Engineer: The target is the acyl carrier protein AcpXL from Luteibacter.

Target sequence: MNVSPLADHVGEQIIAIVARQTHVEPASLVPEATLKDLGISSLDAIELIFELEEHFDIHFPDEGANFESDSVGHLISAVQAALTAQSGHTGTVV

Starting binder: SPEMKVERFDQLSMNQARKENGGTVSEEDERHIDAIMERRERKLAAKHGVSAADLRAGRLARRAAQ

Analyst: All structures and binding outcomes discussed here are computed predictions, not measurements.

Engineer: How does the binder fare with p.Arg8Gln, p.Lys19Met and p.Glu20Tyr in helix 1?

Analyst: The calculation disfavors this variant, so the starting design remains the reference. Binder Arg8 forms salt bridges with target Glu53 and Asp62, rests against His59 and hydrogen-bonds to the Phe60 backbone. The shorter, neutral glutamine keeps none of this. Tyr20 also gives up a hydrogen bond to target Ser42, while position 19 has little contact to lose. Arg8 looks like the main loss, though it is not isolated.

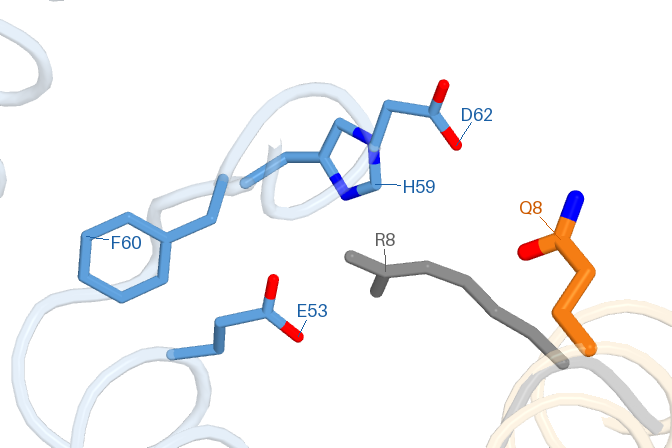
Binder p.Arg8Gln, with the old side chain gray and the new one orange, beside target Glu53, His59, Phe60 and Asp62 in blue. These views use one predicted model apiece and draw its polar contacts as dashes; the text goes by what most predictions agree on, which may be fewer bonds.

Engineer: What about p.Arg8Lys, with p.Lys43Tyr in helix 2?

Analyst: This pair is disfavored too. Lys8 stays positive but only grazes target Asp62, suggesting that arginine's reach and branched tip matter beyond its charge. Tyr43 also loses the salt bridge to target Glu51, so either mutation could contribute.

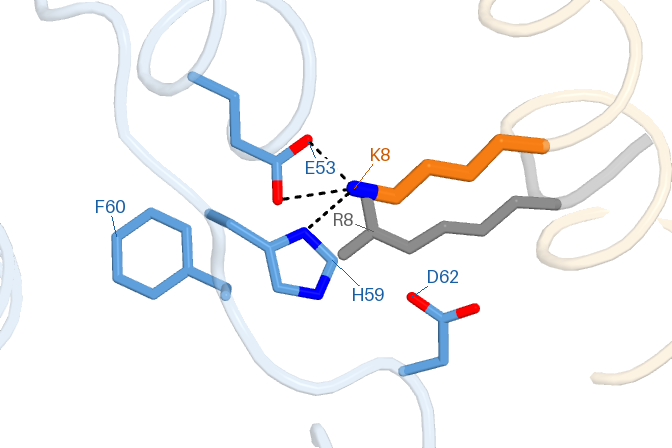
Binder p.Arg8Lys beside target Glu53, His59, Phe60 and Asp62.

Engineer: And p.Leu44Ile alone, in helix 2?

Analyst: It comes out about level, and the reference stands. Leu44 lies against target Phe50, whereas isoleucine, which branches nearer the backbone, merely brushes Glu54. That packing seems dispensable here, or offset by new binder contacts with target Leu43 and Asp44.

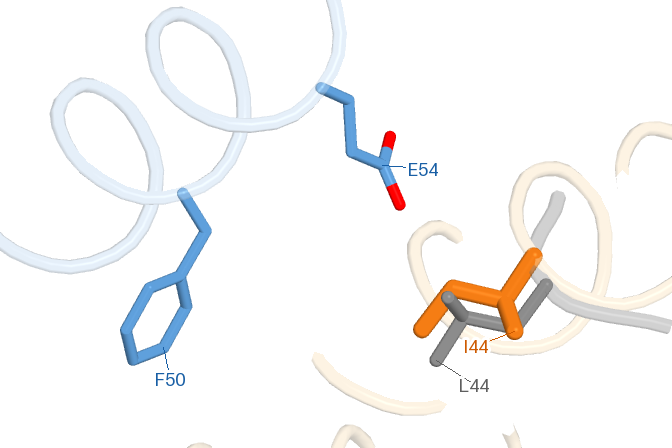
Binder p.Leu44Ile near target Phe50 and Glu54.

Engineer: What happens with p.His32Phe, p.Ile33Val and p.Leu44Phe, all in helix 2?

Analyst: The variant is disfavored. Binder positions 32 and 33 still meet target Leu43, and Phe44 keeps target Phe50 while adding Glu54. The contacts do not explain the decline.

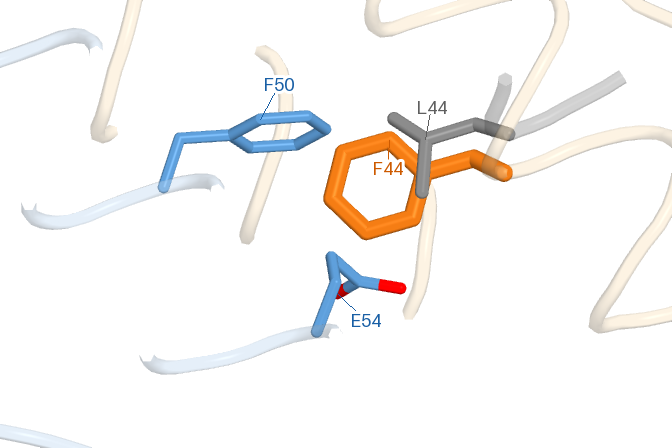
Binder p.Leu44Phe near target Phe50 and Glu54.

Engineer: How about p.Ser13Leu in helix 1?

Analyst: The calculation favors it, and it becomes the reference. The small, polar serine hardly reaches target Leu43 and Ile46, while leucine nestles against both and Phe50. Covering this hydrophobic patch probably explains the gain, even though binder Phe9 and Leu12 give up some packing nearby.

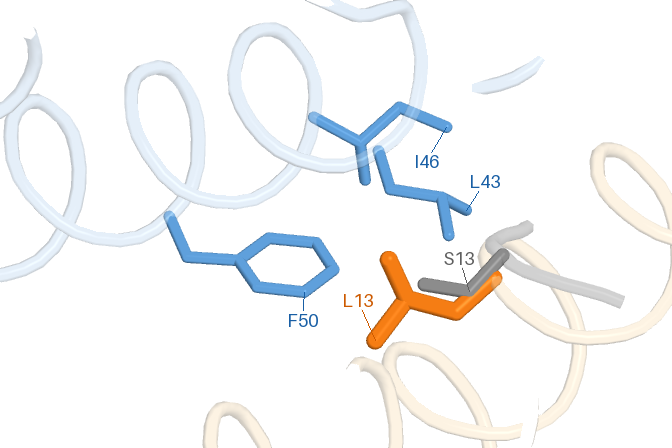
Binder p.Ser13Leu with target Leu43, Ile46 and Phe50.

Engineer: On that background, what does p.Arg39Tyr do in helix 2?

Analyst: It makes little difference and is not kept. The salt bridge from Arg39 to target Glu47 gives way to a glancing tyrosine contact, so that charge pair appears nonessential.

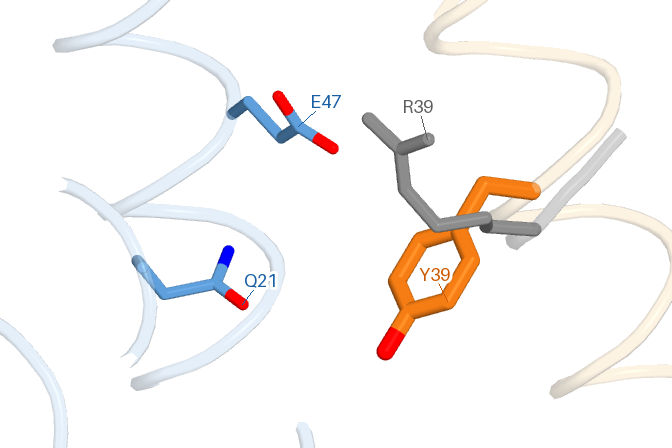
Binder p.Arg39Tyr near target Gln21 and Glu47.

Engineer: And p.Phe9Met and p.Leu12Phe in helix 1, together with p.Lys43Tyr?

Analyst: The calculation has no real preference, so the reference stays. Met9 keeps target Phe50 and adds Glu47, and the larger Phe12 settles against target Phe50 and Asp62, which leucine only skims. Tyr43 trades its salt bridge with target Glu51 for packing against Glu54, and binder Leu13 loses target Phe50. Gains and losses may cancel.

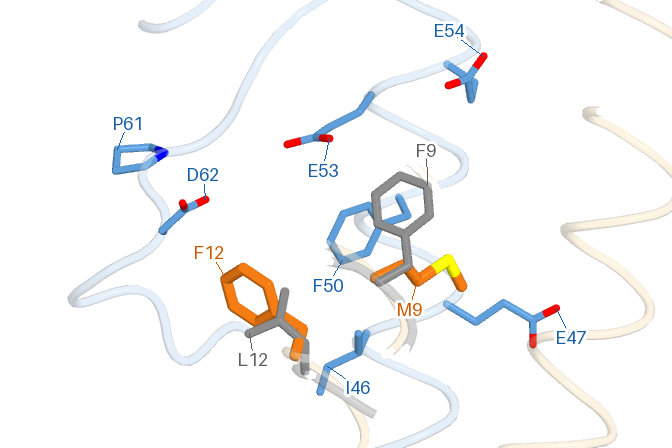
Binder p.Leu12Phe and p.Phe9Met amid target residues including Ile46, Glu47, Phe50 and Asp62.

Engineer: What if p.Phe9Met comes with p.Glu20Tyr instead?

Analyst: Again the result is about even, and neither is retained. Flexible, nonpolar Met9 covers target Glu47 and Phe50, while Tyr20 loses the hydrogen bond to target Ser42. Neither that bond nor a ring at binder position 9 seems indispensable.

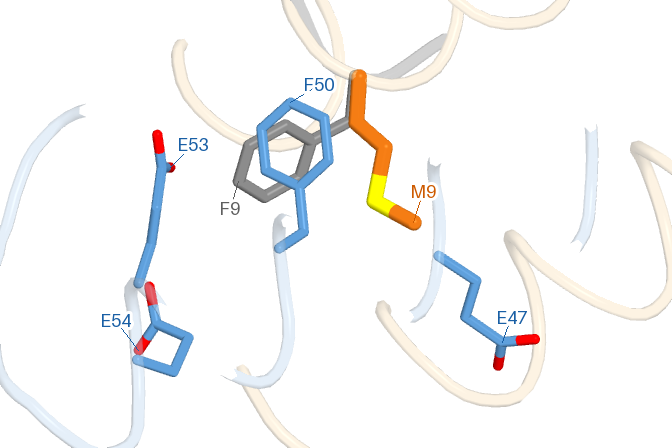
Binder p.Phe9Met with target Glu47, Phe50, Glu53 and Glu54.

Engineer: How do p.Phe9Leu, p.His32Phe and p.Ile36Tyr fare?

Analyst: They are strongly disfavored. In the reference, Phe9 meets target Phe50, His32 touches target Leu43 and hydrogen-bonds to Asp44, and Ile36 in helix 2 sits against target Leu43 and Glu47. The variant cannot be placed reliably on the target, so its contacts are unknown. Crowding by tyrosine is one possibility, but no mutation can be singled out.

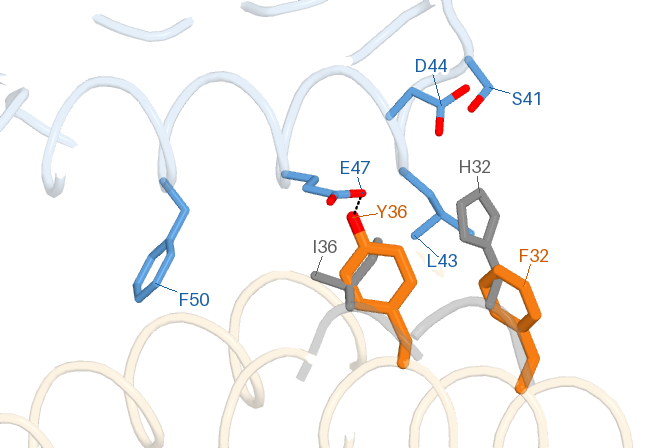
Binder p.Ile36Tyr and p.His32Phe with target Ser41, Leu43, Asp44, Glu47 and Phe50.

Engineer: What about p.Arg8Met with p.Leu44Gly?

Analyst: The calculation disfavors them. Met8 finds target Phe50 but cannot reproduce arginine's salt bridges or backbone hydrogen bond. Gly44 removes only a faint contact with target Glu54, although glycine may also loosen the helix.

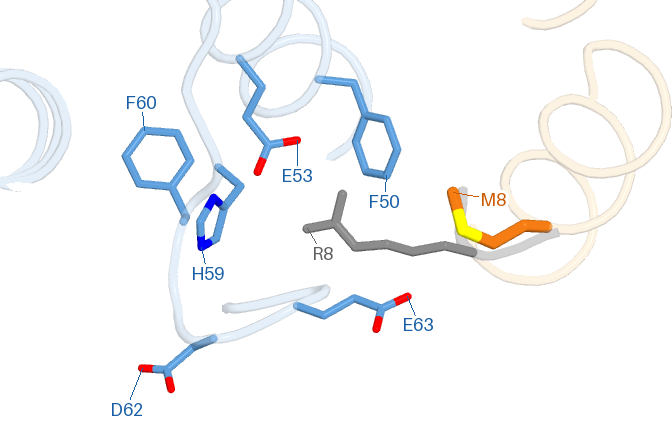
Binder p.Arg8Met among target residues including Phe50, Glu53, Phe60 and Asp62.

Engineer: And p.Asp29Glu in helix 2?

Analyst: The outcome is essentially unchanged, so Asp29 stays. The longer glutamate keeps the charge but makes less contact with target Leu43, apparently at little cost.

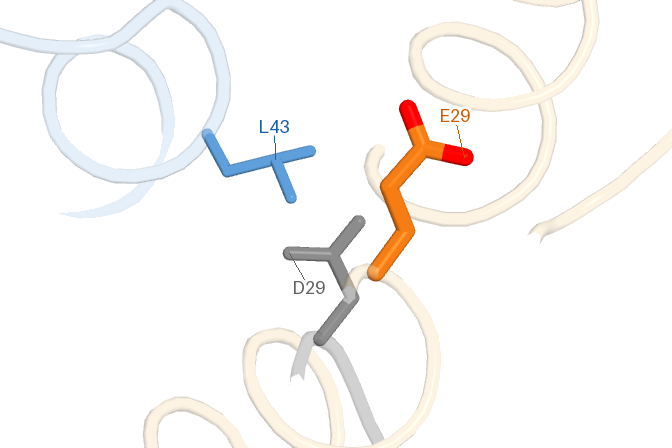
Binder p.Asp29Glu beside target Leu43.

Engineer: What comes of p.Gln11Arg in helix 1 and p.Glu38Asp in helix 2?

Analyst: This variant is favored, and both mutations enter the reference. Gln11 has no lasting target contact, but Arg11 forms a salt bridge with target Asp62, already a partner of binder Arg8. Position 38 stays off the interface, making the new charge pair the likelier cause, though it is not tested alone.

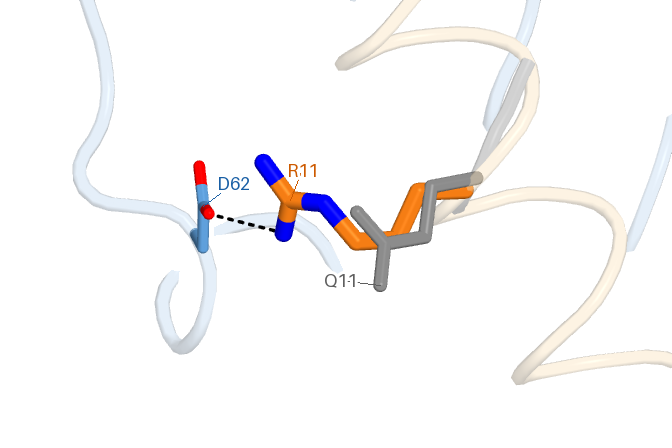
Binder p.Gln11Arg beside target Asp62.

Engineer: How does the calculation treat p.Leu13Gln with p.Glu20Lys?

Analyst: It disfavors the pair. Leu13 spans target Leu43, Ile46 and Phe50, whereas polar glutamine retains only Ile46. Lys20 also drops the hydrogen bond to target Ser42. The result fits a preference for a hydrophobic residue at binder position 13, though the charge reversal at 20 may contribute.

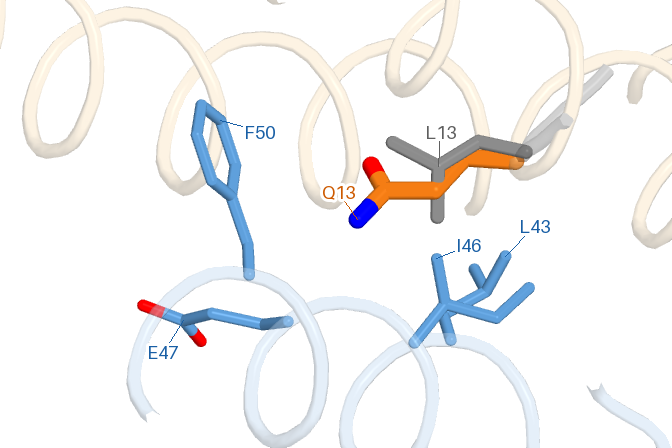
Binder p.Leu13Gln with target Leu43, Ile46, Glu47 and Phe50.

Engineer: And p.Ile36Phe with p.Arg40Tyr, both in helix 2?

Analyst: That combination is disfavored by a wide margin. Phe36 keeps target Glu47 but shifts from Leu43 to Phe50. Tyr40 retains target Phe50 while losing arginine's salt bridges to Glu47, Glu51 and Glu54, and binder Arg39 loses its bridge too. Lost charge pairs or two bulky rings a helical turn apart could be responsible.

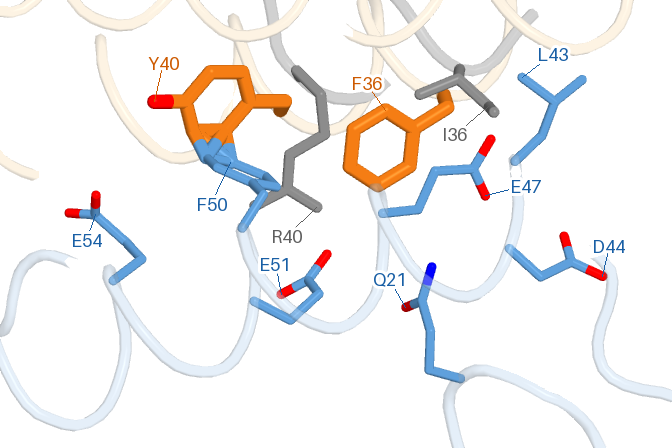
Binder p.Arg40Tyr and p.Ile36Phe amid target residues including Leu43, Glu47, Phe50, Glu51 and Glu54.

Engineer: What about p.Glu3Arg in helix 1, p.Thr24Val in the loop and p.Arg40Ile?

Analyst: The calculation favors this variant, and all three are kept. Ile40 also gives up arginine's salt bridges while staying against target Phe50, so their loss alone is unlikely to explain the previous result. A compact, nonpolar side chain may suit that ring better. Binder Phe9 regains target Ile46 and Ile49, and binder Lys5 reaches Phe50 as Leu12 and Leu13 leave it. Positions 3 and 24 make no lasting contact before or after, but Arg3 could help from a distance against this acidic target, so the credit remains unresolved.

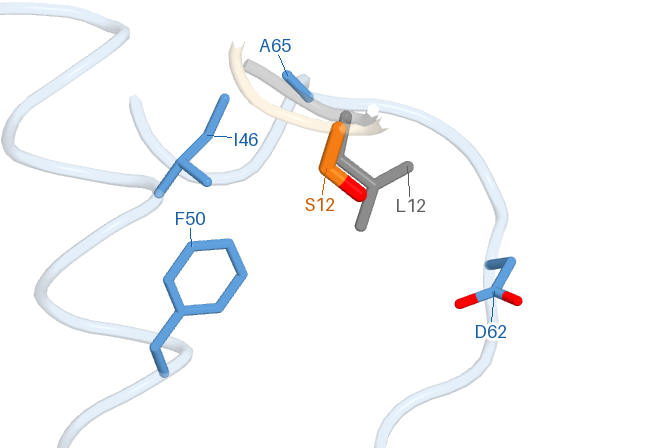
Binder p.Leu12Ser is drawn here with target Ile46, Phe50, Asp62 and Ala65.

Engineer: How do p.Leu12Ser, p.His32Leu and p.Arg39Lys compare with the reference just before that update, which still has Arg40?

Analyst: They are disfavored and not carried forward. Small, polar Ser12 loses leucine's packing against target Phe50 and Asp62. Leu32 keeps target Leu43 but cannot hydrogen-bond to Asp44, while Lys39 preserves the salt bridge to target Glu47. Binder Ile33 and Ile36 also leave target Leu43, so several small losses may add up. The variant carrying p.Arg40Ile therefore starts from that same reference.

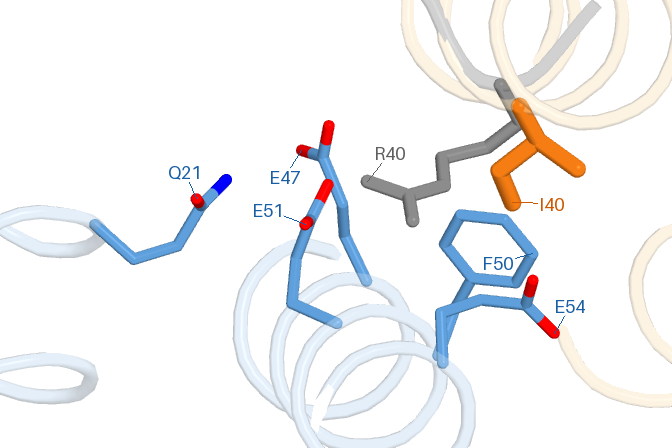
Binder p.Arg40Ile with target Gln21, Glu47, Phe50, Glu51 and Glu54.

Engineer: Which design is best overall?

Analyst: The one carrying p.Glu3Arg, p.Gln11Arg, p.Ser13Leu, p.Thr24Val, p.Glu38Asp and p.Arg40Ile. It is strongly favored over the start, and its interface is predicted with confidence.

Final binder: SPRMKVERFDRLLMNQARKENGGVVSEEDERHIDAIMDRIERKLAAKHGVSAADLRAGRLARRAAQ

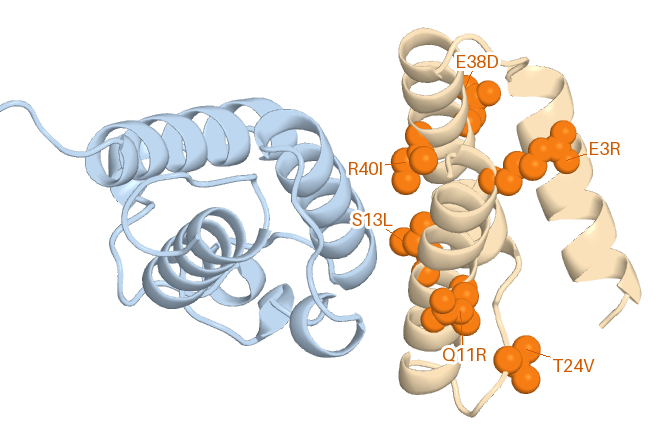
The final complex, with the target pale blue, the binder pale orange and side chains that differ from the start as orange spheres.

Engineer: What does this target want from a binder?

Analyst: The predictions favor a hydrophobic center bordered by positive charges. Target Leu43, Ile46, Ile49 and Phe50 take nonpolar side chains, supplied by binder Phe9, Leu13, Ile33, Ile36, Ile40 and Leu44. Leucine at 13 is the one gain shown in isolation, and methionine appears tolerated at 9.

Around that center, the predictions favor binder Arg8 facing target Glu53, Asp62 and the Phe60 backbone, binder Arg11 facing Asp62, and binder His32 hydrogen-bonding to target Asp44. Binder Lys5, Arg39, Lys43 and Lys47 pair with the target's glutamates, though not every salt bridge is needed.

The predictions argue against replacing Arg8 or His32, putting polar residues at binder positions 12 or 13, and especially placing an aromatic ring at 36. Each of those warnings rests on variants with several mutations.